User: How can a nanobody grip a surface that mixes greasy side chains, exposed backbone and charged arginines? The target is a DUF2249 domain-containing protein from a Dehalococcoidia bacterium.

Target sequence: MTDAREVDLRGIDLSQLVAHAQLVIDAATAGEHLLVLADHQVVLTYLVPTAATNGLRCRFGPPDGGVWRVELSPRQKPASAEPDAGKE

Starting nanobody: QVKLEESGGGSVQTGGSLRLTCAASGRTSTIHIMGWFRQAPGKEREFVSGIDRYLIPTGYADSVKGRFTISRDNAKNTVDLQMNSLKPEDTAIYYCAALLSREVSLEPEDYDYWGQGTQVTVSS

Structure prediction before any mutation:
């Protein structure tokens, strides 16, 4: 999947941050490529480490016009190590 | 091109605190993420914490959450790890690492530059 689905978390109720983030994490873990939009740094402060801990690729840059753009996708397994799955 | 130097390690009793500092020099504008890893004898190097250039923490290991705090000063090109409520299992060589990619990673093999390490020893 080369096209990212846009997920707009701008203006969310921050008391609902964990619920919003979990839906995003679940979708990316299931194989979706997402572009998450946020207008509060606190969304990234939760989302970025949570995505990394769940083994997702996570890439972001500086905010532009007050909007953070966070790319999330499933992590490709590196070819540098012997794959455990290759013995099955 | 990038040099990392750790300081602040040492010996402390259980429950004590230490603050590690990593100073980066050279082409520091190319560094996106700075982080801390640790390696206890006989164990693999493990991720402890990381922080990007926009001051977004990239993670904390579950074993240190609530006890360790990472911070970064872009003007000084330093990253600090405040370690509170230290336990004997925190005993390890702590390594500073730098990642030039904007892609967040907790895997040591993805990091581009490494410090020499600083010993932290926590006694009972």
């Amino acid at each position: 999947m080369t096209d990212a689905r846009e997920v707009d978390l701008r203006g969310i109720d921050l008391s609902q941050l964990v619920a919003h983030a979990q839906l995003v994490i679940d979708a990316a873990t299931a194989g979706e490529h997402l572009l998450v939009l946020a207008d509060h740094q606190v969304v990234l402060t939760y989302l970025v480490p949570t995505a990394a801990t769940n083994g997702l690729r996570c890439r972001f840059g500086p905010p532009d016009g007050g909007v953070w753009r966070v790319e999330l996708s499933p992590r490709q397994k590196p070819a540098s190590a012997e794959p455990d799955a290759g013995k099955e | 091109q990038v040099k990392l130097e750790e300081s602040g390690g040492g010996s402390v009793q259980t429950g004590g605190s230490l603050r590690l500092t990593c100073a980066a020099s050279g082409r520091t504008s190319t560094i996106h993420i700075m982080g801390w890893f640790r390696q206890a004898p006989g164990k693999e190097r493990e991720f402890v914490s990381g922080i990007d250039r926009y001051l977004i923490p990239t993670g904390y290991a579950d074993s240190v959450k609530g006890r360790f705090t990472i911070s970064r000063d872009n003007a000084k090109n330093t990253v600090d790890l405040q370690m509170n409520s230290l336990k004997p299992e925190d005993t390890a060589i702590y390594y500073c690492a730098a990642l030039l990619s904007r892609e967040v990673s907790l895997e040591p093999e993805d990091y581009d530059y490494w410090g020499q390490g600083t010993q932290v020893t926590v006694s009972s």

Expert: It has to bury nonpolar surface without stranding polar groups. Every structure and binding effect described here is computed, not measured. Numbering runs sequentially along each chain, with no antibody scheme.

At the start, the binder's CDR2 loop covers a patch around target V48, F60 and W68. CDR3 pairs with the backbone of target C58 and forms salt bridges to target R57 and R75. Each round mutates the template, the best design so far.

User: What does L106A do in CDR3?

Expert: It is predicted to impair binding severely. The leucine rests against A52 on a target helix, and with alanine the nanobody cannot be placed reliably. A lone methyl probably falls short of that surface.

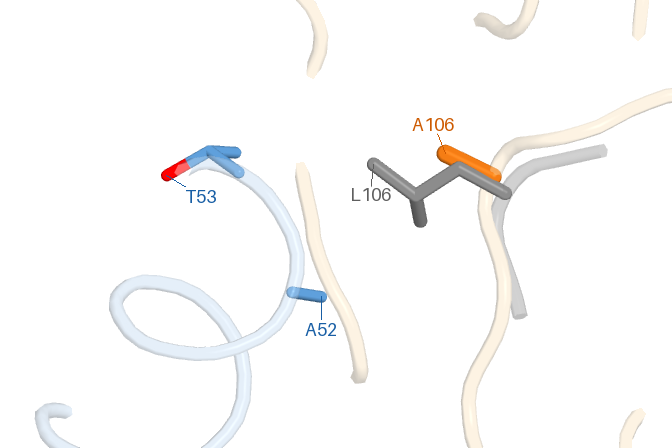
L106A beside target A52 and T53, with the old side chain gray, the new one orange and target residues blue. In every panel, a dashed line is a polar contact in that particular model; the text follows the consensus of the predictions, so the two can differ.

User: And P57I+G59S in CDR2?

Expert: Computed binding goes down. Proline only grazes the target, whereas isoleucine lies against target L44, T45, V48, P49 and F60. Serine, like glycine, just brushes target P49. Although CDR3 gains contacts, binder I56 loses target L44 and V48, and binder Y54 loses target W68. The new packing may come at its neighbors' expense.

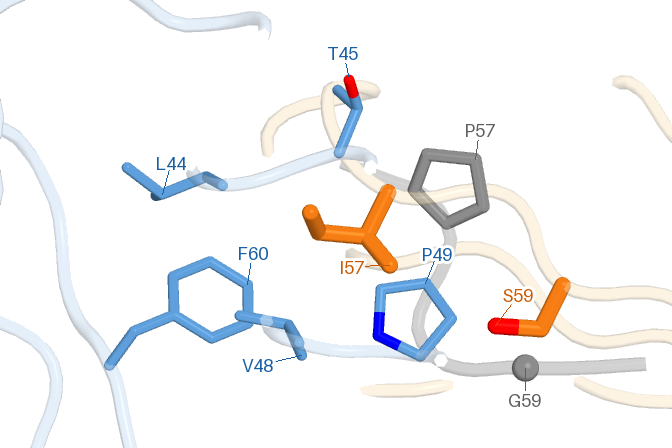
P57I+G59S with target L44, T45, V48, P49 and F60.

User: How does L106I fare?

Expert: It comes out behind in the prediction. Isoleucine hardly reaches target A52, where leucine sits snugly. The two are equal in size and similarly greasy, so the position of the branch seems to matter.

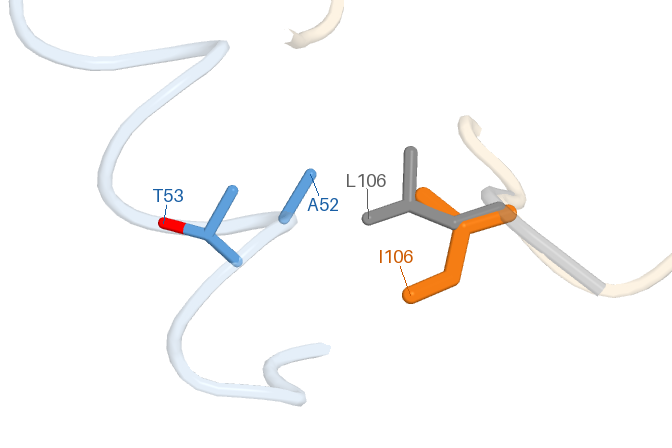
L106I near target A52 and T53.

User: What about Y54S in CDR2?

Expert: It is predicted to improve binding and enters the template. Tyrosine lies across target F60, G61, P62 and W68, while serine instead makes a backbone hydrogen bond to target Q41. Binder T58 and R102 now both meet target F60, and R102 pairs with its backbone and escapes the like charge of target R59. Removing the bulky ring may let both loops settle better.

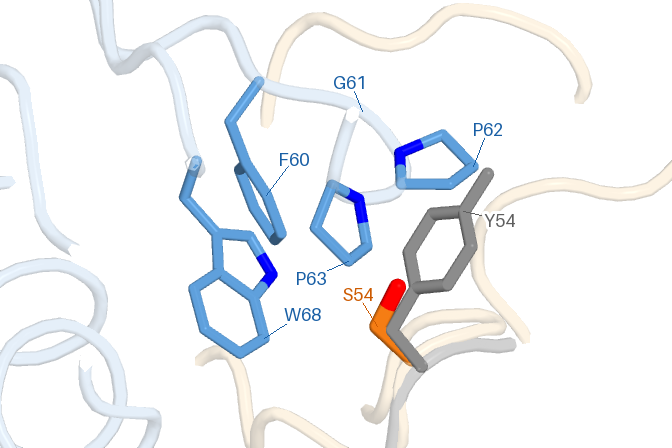
Y54S with target F60, G61, P62, P63 and W68.

User: What happens with P57M+V104F?

Expert: The pair is predicted to be strongly deleterious, leaving no dependable bound arrangement. Binder V104 normally hydrogen-bonds backbone to backbone with target C58 and nestles against C58 and F60, while binder P57 only skims the helix. Phenylalanine may overfill the valine's space, though methionine could contribute.

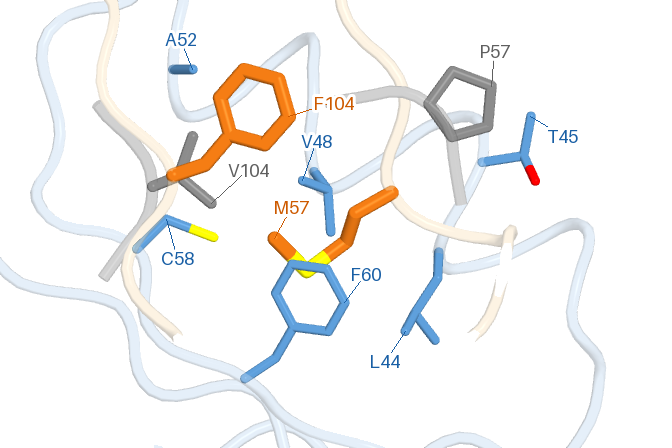
P57M+V104F laid onto the template's pose, with target L44, T45, V48, A52, C58 and F60.

User: And G59S+Y111T?

Expert: Computed binding drops sharply, and the complex becomes uncertain. Binder G59 merely brushes target P49 and binder Y111 has no consistent partner, so contacts do not explain this. G59S appears in both this pair and the earlier losing one, but never alone.

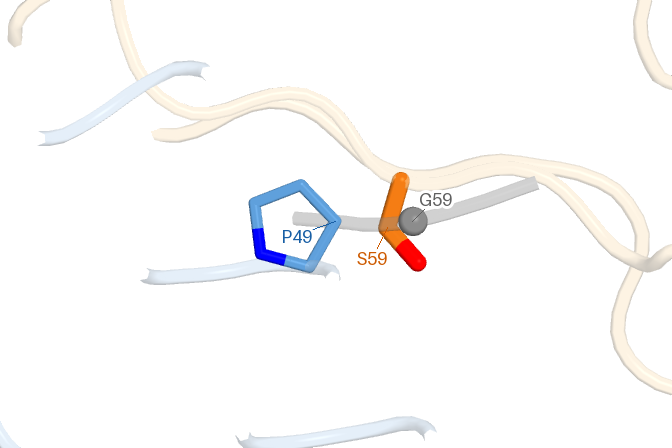
G59S beside target P49.

User: What does S54Y+L55G give?

Expert: It is predicted to impair binding. The restored tyrosine meets target P62 but gives up the hydrogen bond to target Q41, which binder position 55 only skims either way. That agrees with the earlier preference for serine, although glycine may also loosen the loop.

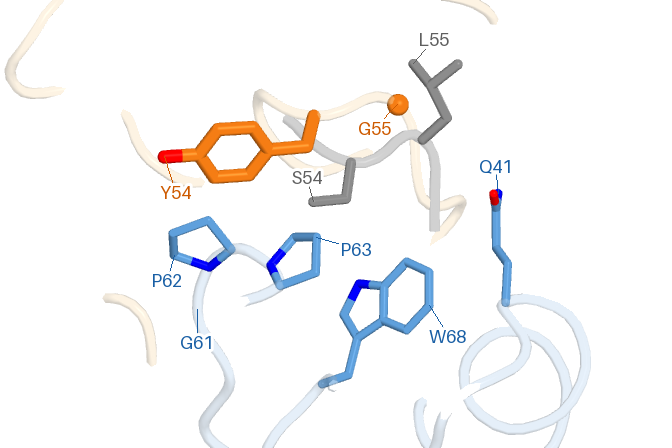
S54Y+L55G with target Q41, G61, P62, P63 and W68.

User: How about I56P+E109P?

Expert: It falls far behind in the prediction, with no trustworthy placement. Binder I56 sits among target Q41, L44, V48 and F60, whereas binder E109 has no lasting contact. Losing that isoleucine is the likelier cause, but either proline could distort its loop by restricting the backbone.

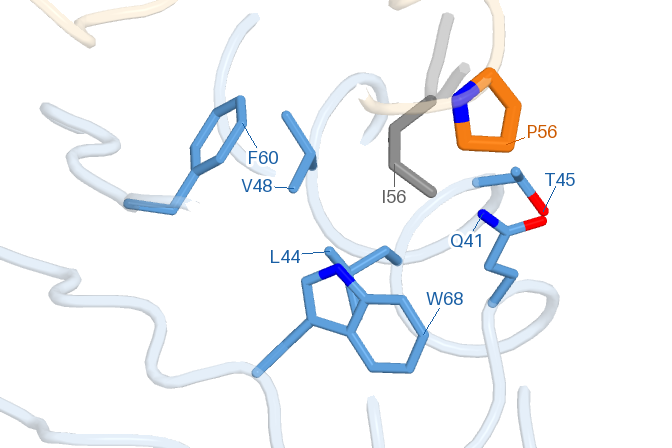
I56P with target Q41, L44, T45, V48, F60 and W68.

User: And S54N+L55F?

Expert: This is predicted to be roughly neutral, so the template stays. Asparagine trades the bond to target Q41 for contact with target P62 and W68, and binder T58 loses target F60. Phenylalanine, like leucine, hardly reaches target Q41. The gains and losses plausibly cancel.

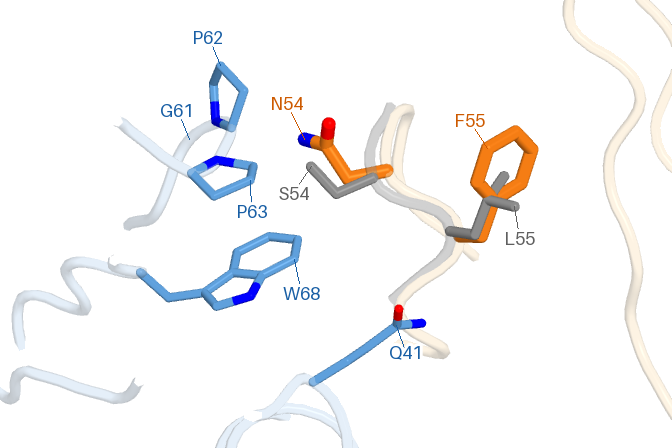
S54N+L55F with target Q41, G61, P62, P63 and W68.

User: What comes of S54A+R102V?

Expert: Computed binding goes down steeply, and no clear complex emerges. In the template, binder S54 bonds to target Q41, while R102 runs along target R59, F60 and G61 and pairs with the F60 backbone. Valine may be too short to cover that stretch, but its effect cannot be separated from alanine's.

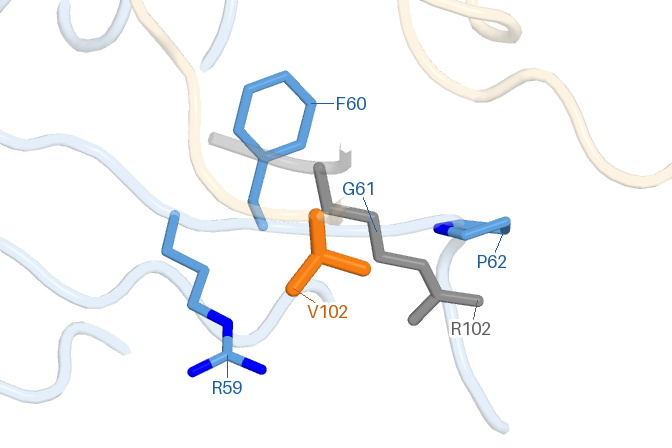
R102V with target R59, F60, G61 and P62.

User: What about T58A+L106R?

Expert: The pair is predicted to be deleterious. Threonine contacts target V48 and F60, whereas alanine only grazes the helix. Arginine does lean on target A52, which leucine touches only lightly in this template. That gain apparently cannot offset the lost packing, or the added charge carries its own cost.

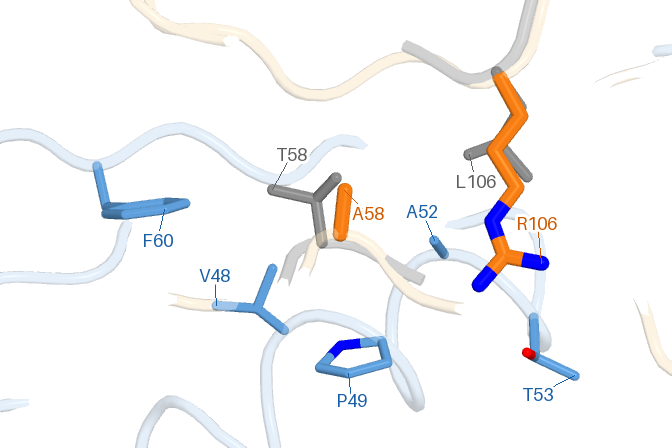
T58A+L106R with target V48, P49, A52, T53 and F60.

User: And G59F+R102L?

Expert: It is predicted to impair binding greatly. Phenylalanine presses on target V48 and P49, where glycine takes almost no room, and the nanobody shifts. Binder I56 loses target V48 and F60, and binder T58 also loses V48. Leucine only skims target R59 and F60, without arginine's backbone bond. The new ring may act as a wedge.

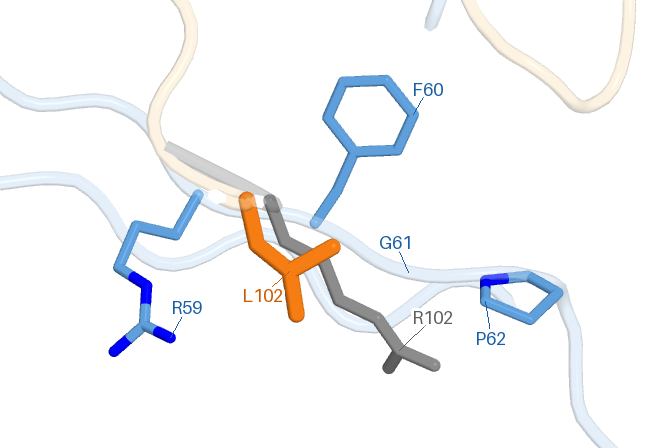
R102L with target R59, F60, G61 and P62.

User: What does T58E do?

Expert: Computed binding plunges, and the nanobody has no well-defined position. Threonine lies against target V48 and F60, both nonpolar. Glutamate there would probably have to shed water with no countercharge to compensate.

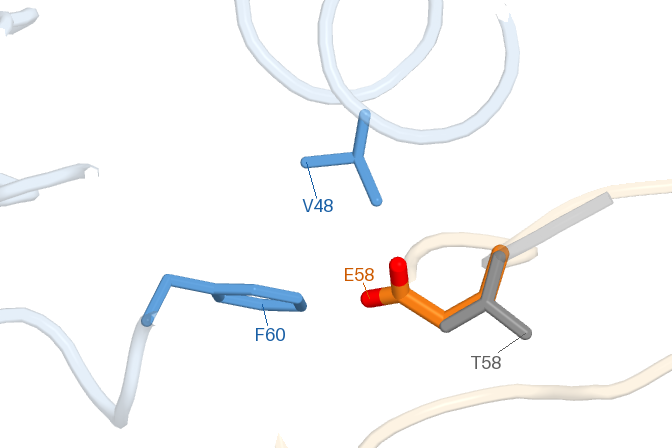
T58E laid onto the template's pose, with target V48 and F60.

User: How does T58I+R102L fare?

Expert: It comes out ahead in the prediction, and both mutations join the template. Isoleucine keeps threonine's contacts with target V48 and F60 while offering them only hydrocarbon. Leucine lies along target R59 and F60 and keeps the backbone bond, without a positive charge beside the target's arginine. Binder S54 also gains a hydrogen bond to target W68.

Neither mutation can take sole credit. Leucine evidently fits here, however, which points to G59F as the trouble in the earlier pairing.

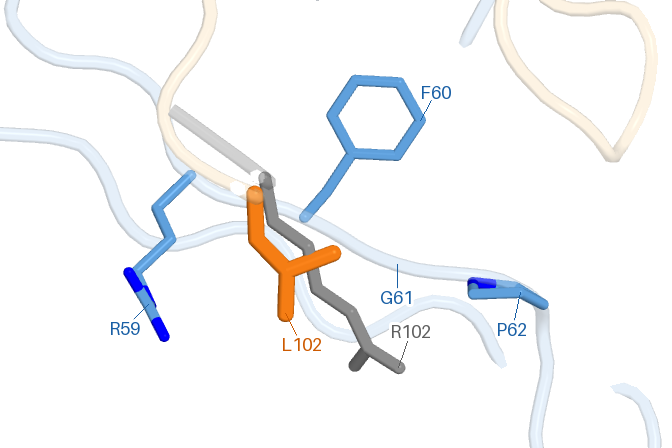
R102L alongside target R59, F60, G61 and P62.

User: What about H32W+D52T, in CDR1 and CDR2?

Expert: The pair is predicted to be beneficial and is carried forward. Tryptophan preserves histidine's hydrogen bond to the target F60 backbone and extends its contact from F60 to G61 and P62. Threonine touches target F60 as aspartate does, but uncharged. Binder L102 gains target G61, while binder S54 loses its bond to target W68 and binder I58 loses target F60. Broader coverage, less buried charge or both could explain the gain.

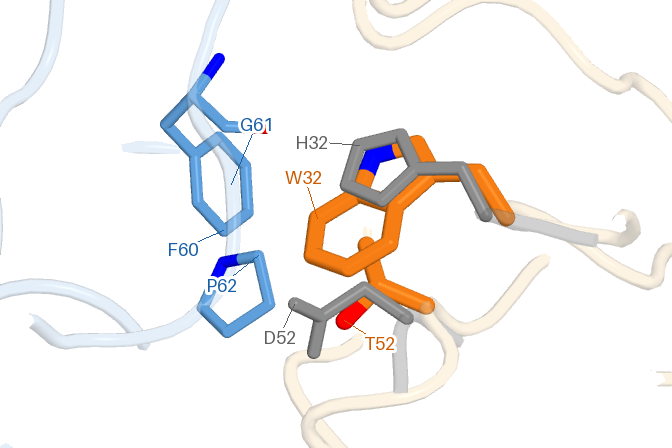
H32W+D52T with target F60, G61 and P62.

User: And I56T+L102R?

Expert: This round is predicted to be highly deleterious, with no reliable complex. Binder I56 is surrounded by target Q41, L44, T45, V48, F60 and W68, and binder L102 follows target R59 to G61. Earlier templates accommodate R102, so suspicion falls on placing a smaller, polar threonine in a largely greasy hollow.

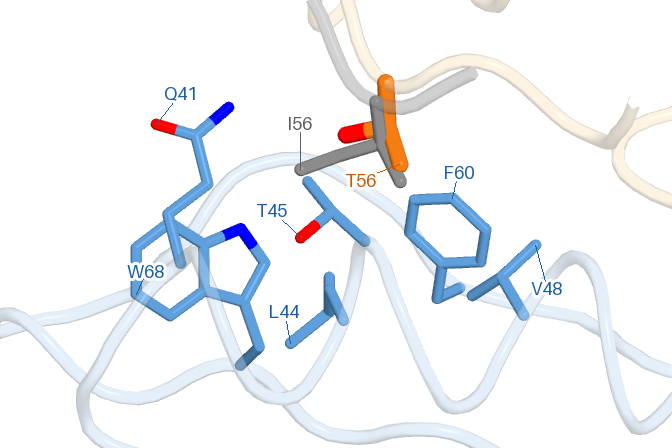
I56T with target Q41, L44, T45, V48, F60 and W68.

User: Which design is best overall?

Expert: The one carrying H32W+D52T+Y54S+T58I+R102L. Its predicted binding is far better than the starting design's, and its interface is modelled with confidence.

Final sequence: QVKLEESGGGSVQTGGSLRLTCAASGRTSTIWIMGWFRQAPGKEREFVSGITRSLIPIGYADSVKGRFTISRDNAKNTVDLQMNSLKPEDTAIYYCAALLSLEVSLEPEDYDYWGQGTQVTVSS

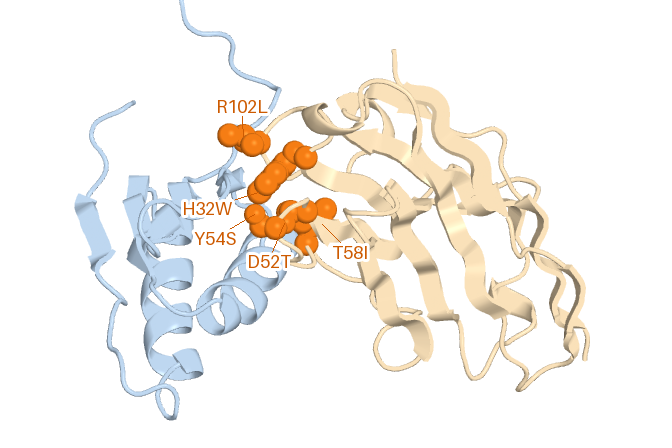
The whole final complex, with the target pale blue, the binder pale orange and side chains that differ from the start as orange spheres.

User: What does this target want from a binder?

Expert: The predictions favor a mostly uncharged, closely fitted surface around target F60 and V48. In CDR2, that means isoleucines at 56 and 58 against the helix, threonine at 52, and serine over tyrosine at 54, where asparagine also seems tolerated. In CDR1, they favor a ring at 32 that covers the target loop and donates a hydrogen bond to its backbone.

In CDR3, they favor L102 and V104, which combine aliphatic contact with backbone pairing to target F60 and C58. Binder E103 supplies a salt bridge to target R57, and binder L106 reaches target A52. The choices at 32, 52, 58 and 102 are supported only as pairs.

The predictions argue against a negative charge at binder 58 and against shortening or rebranching L106. Less certainly, because the mutations come paired, they disfavor proline or a polar residue at 56, valine at 102, and extra bulk at 57, 59 or 104. On this surface, an added contact seems worth little if it dislodges those already in place.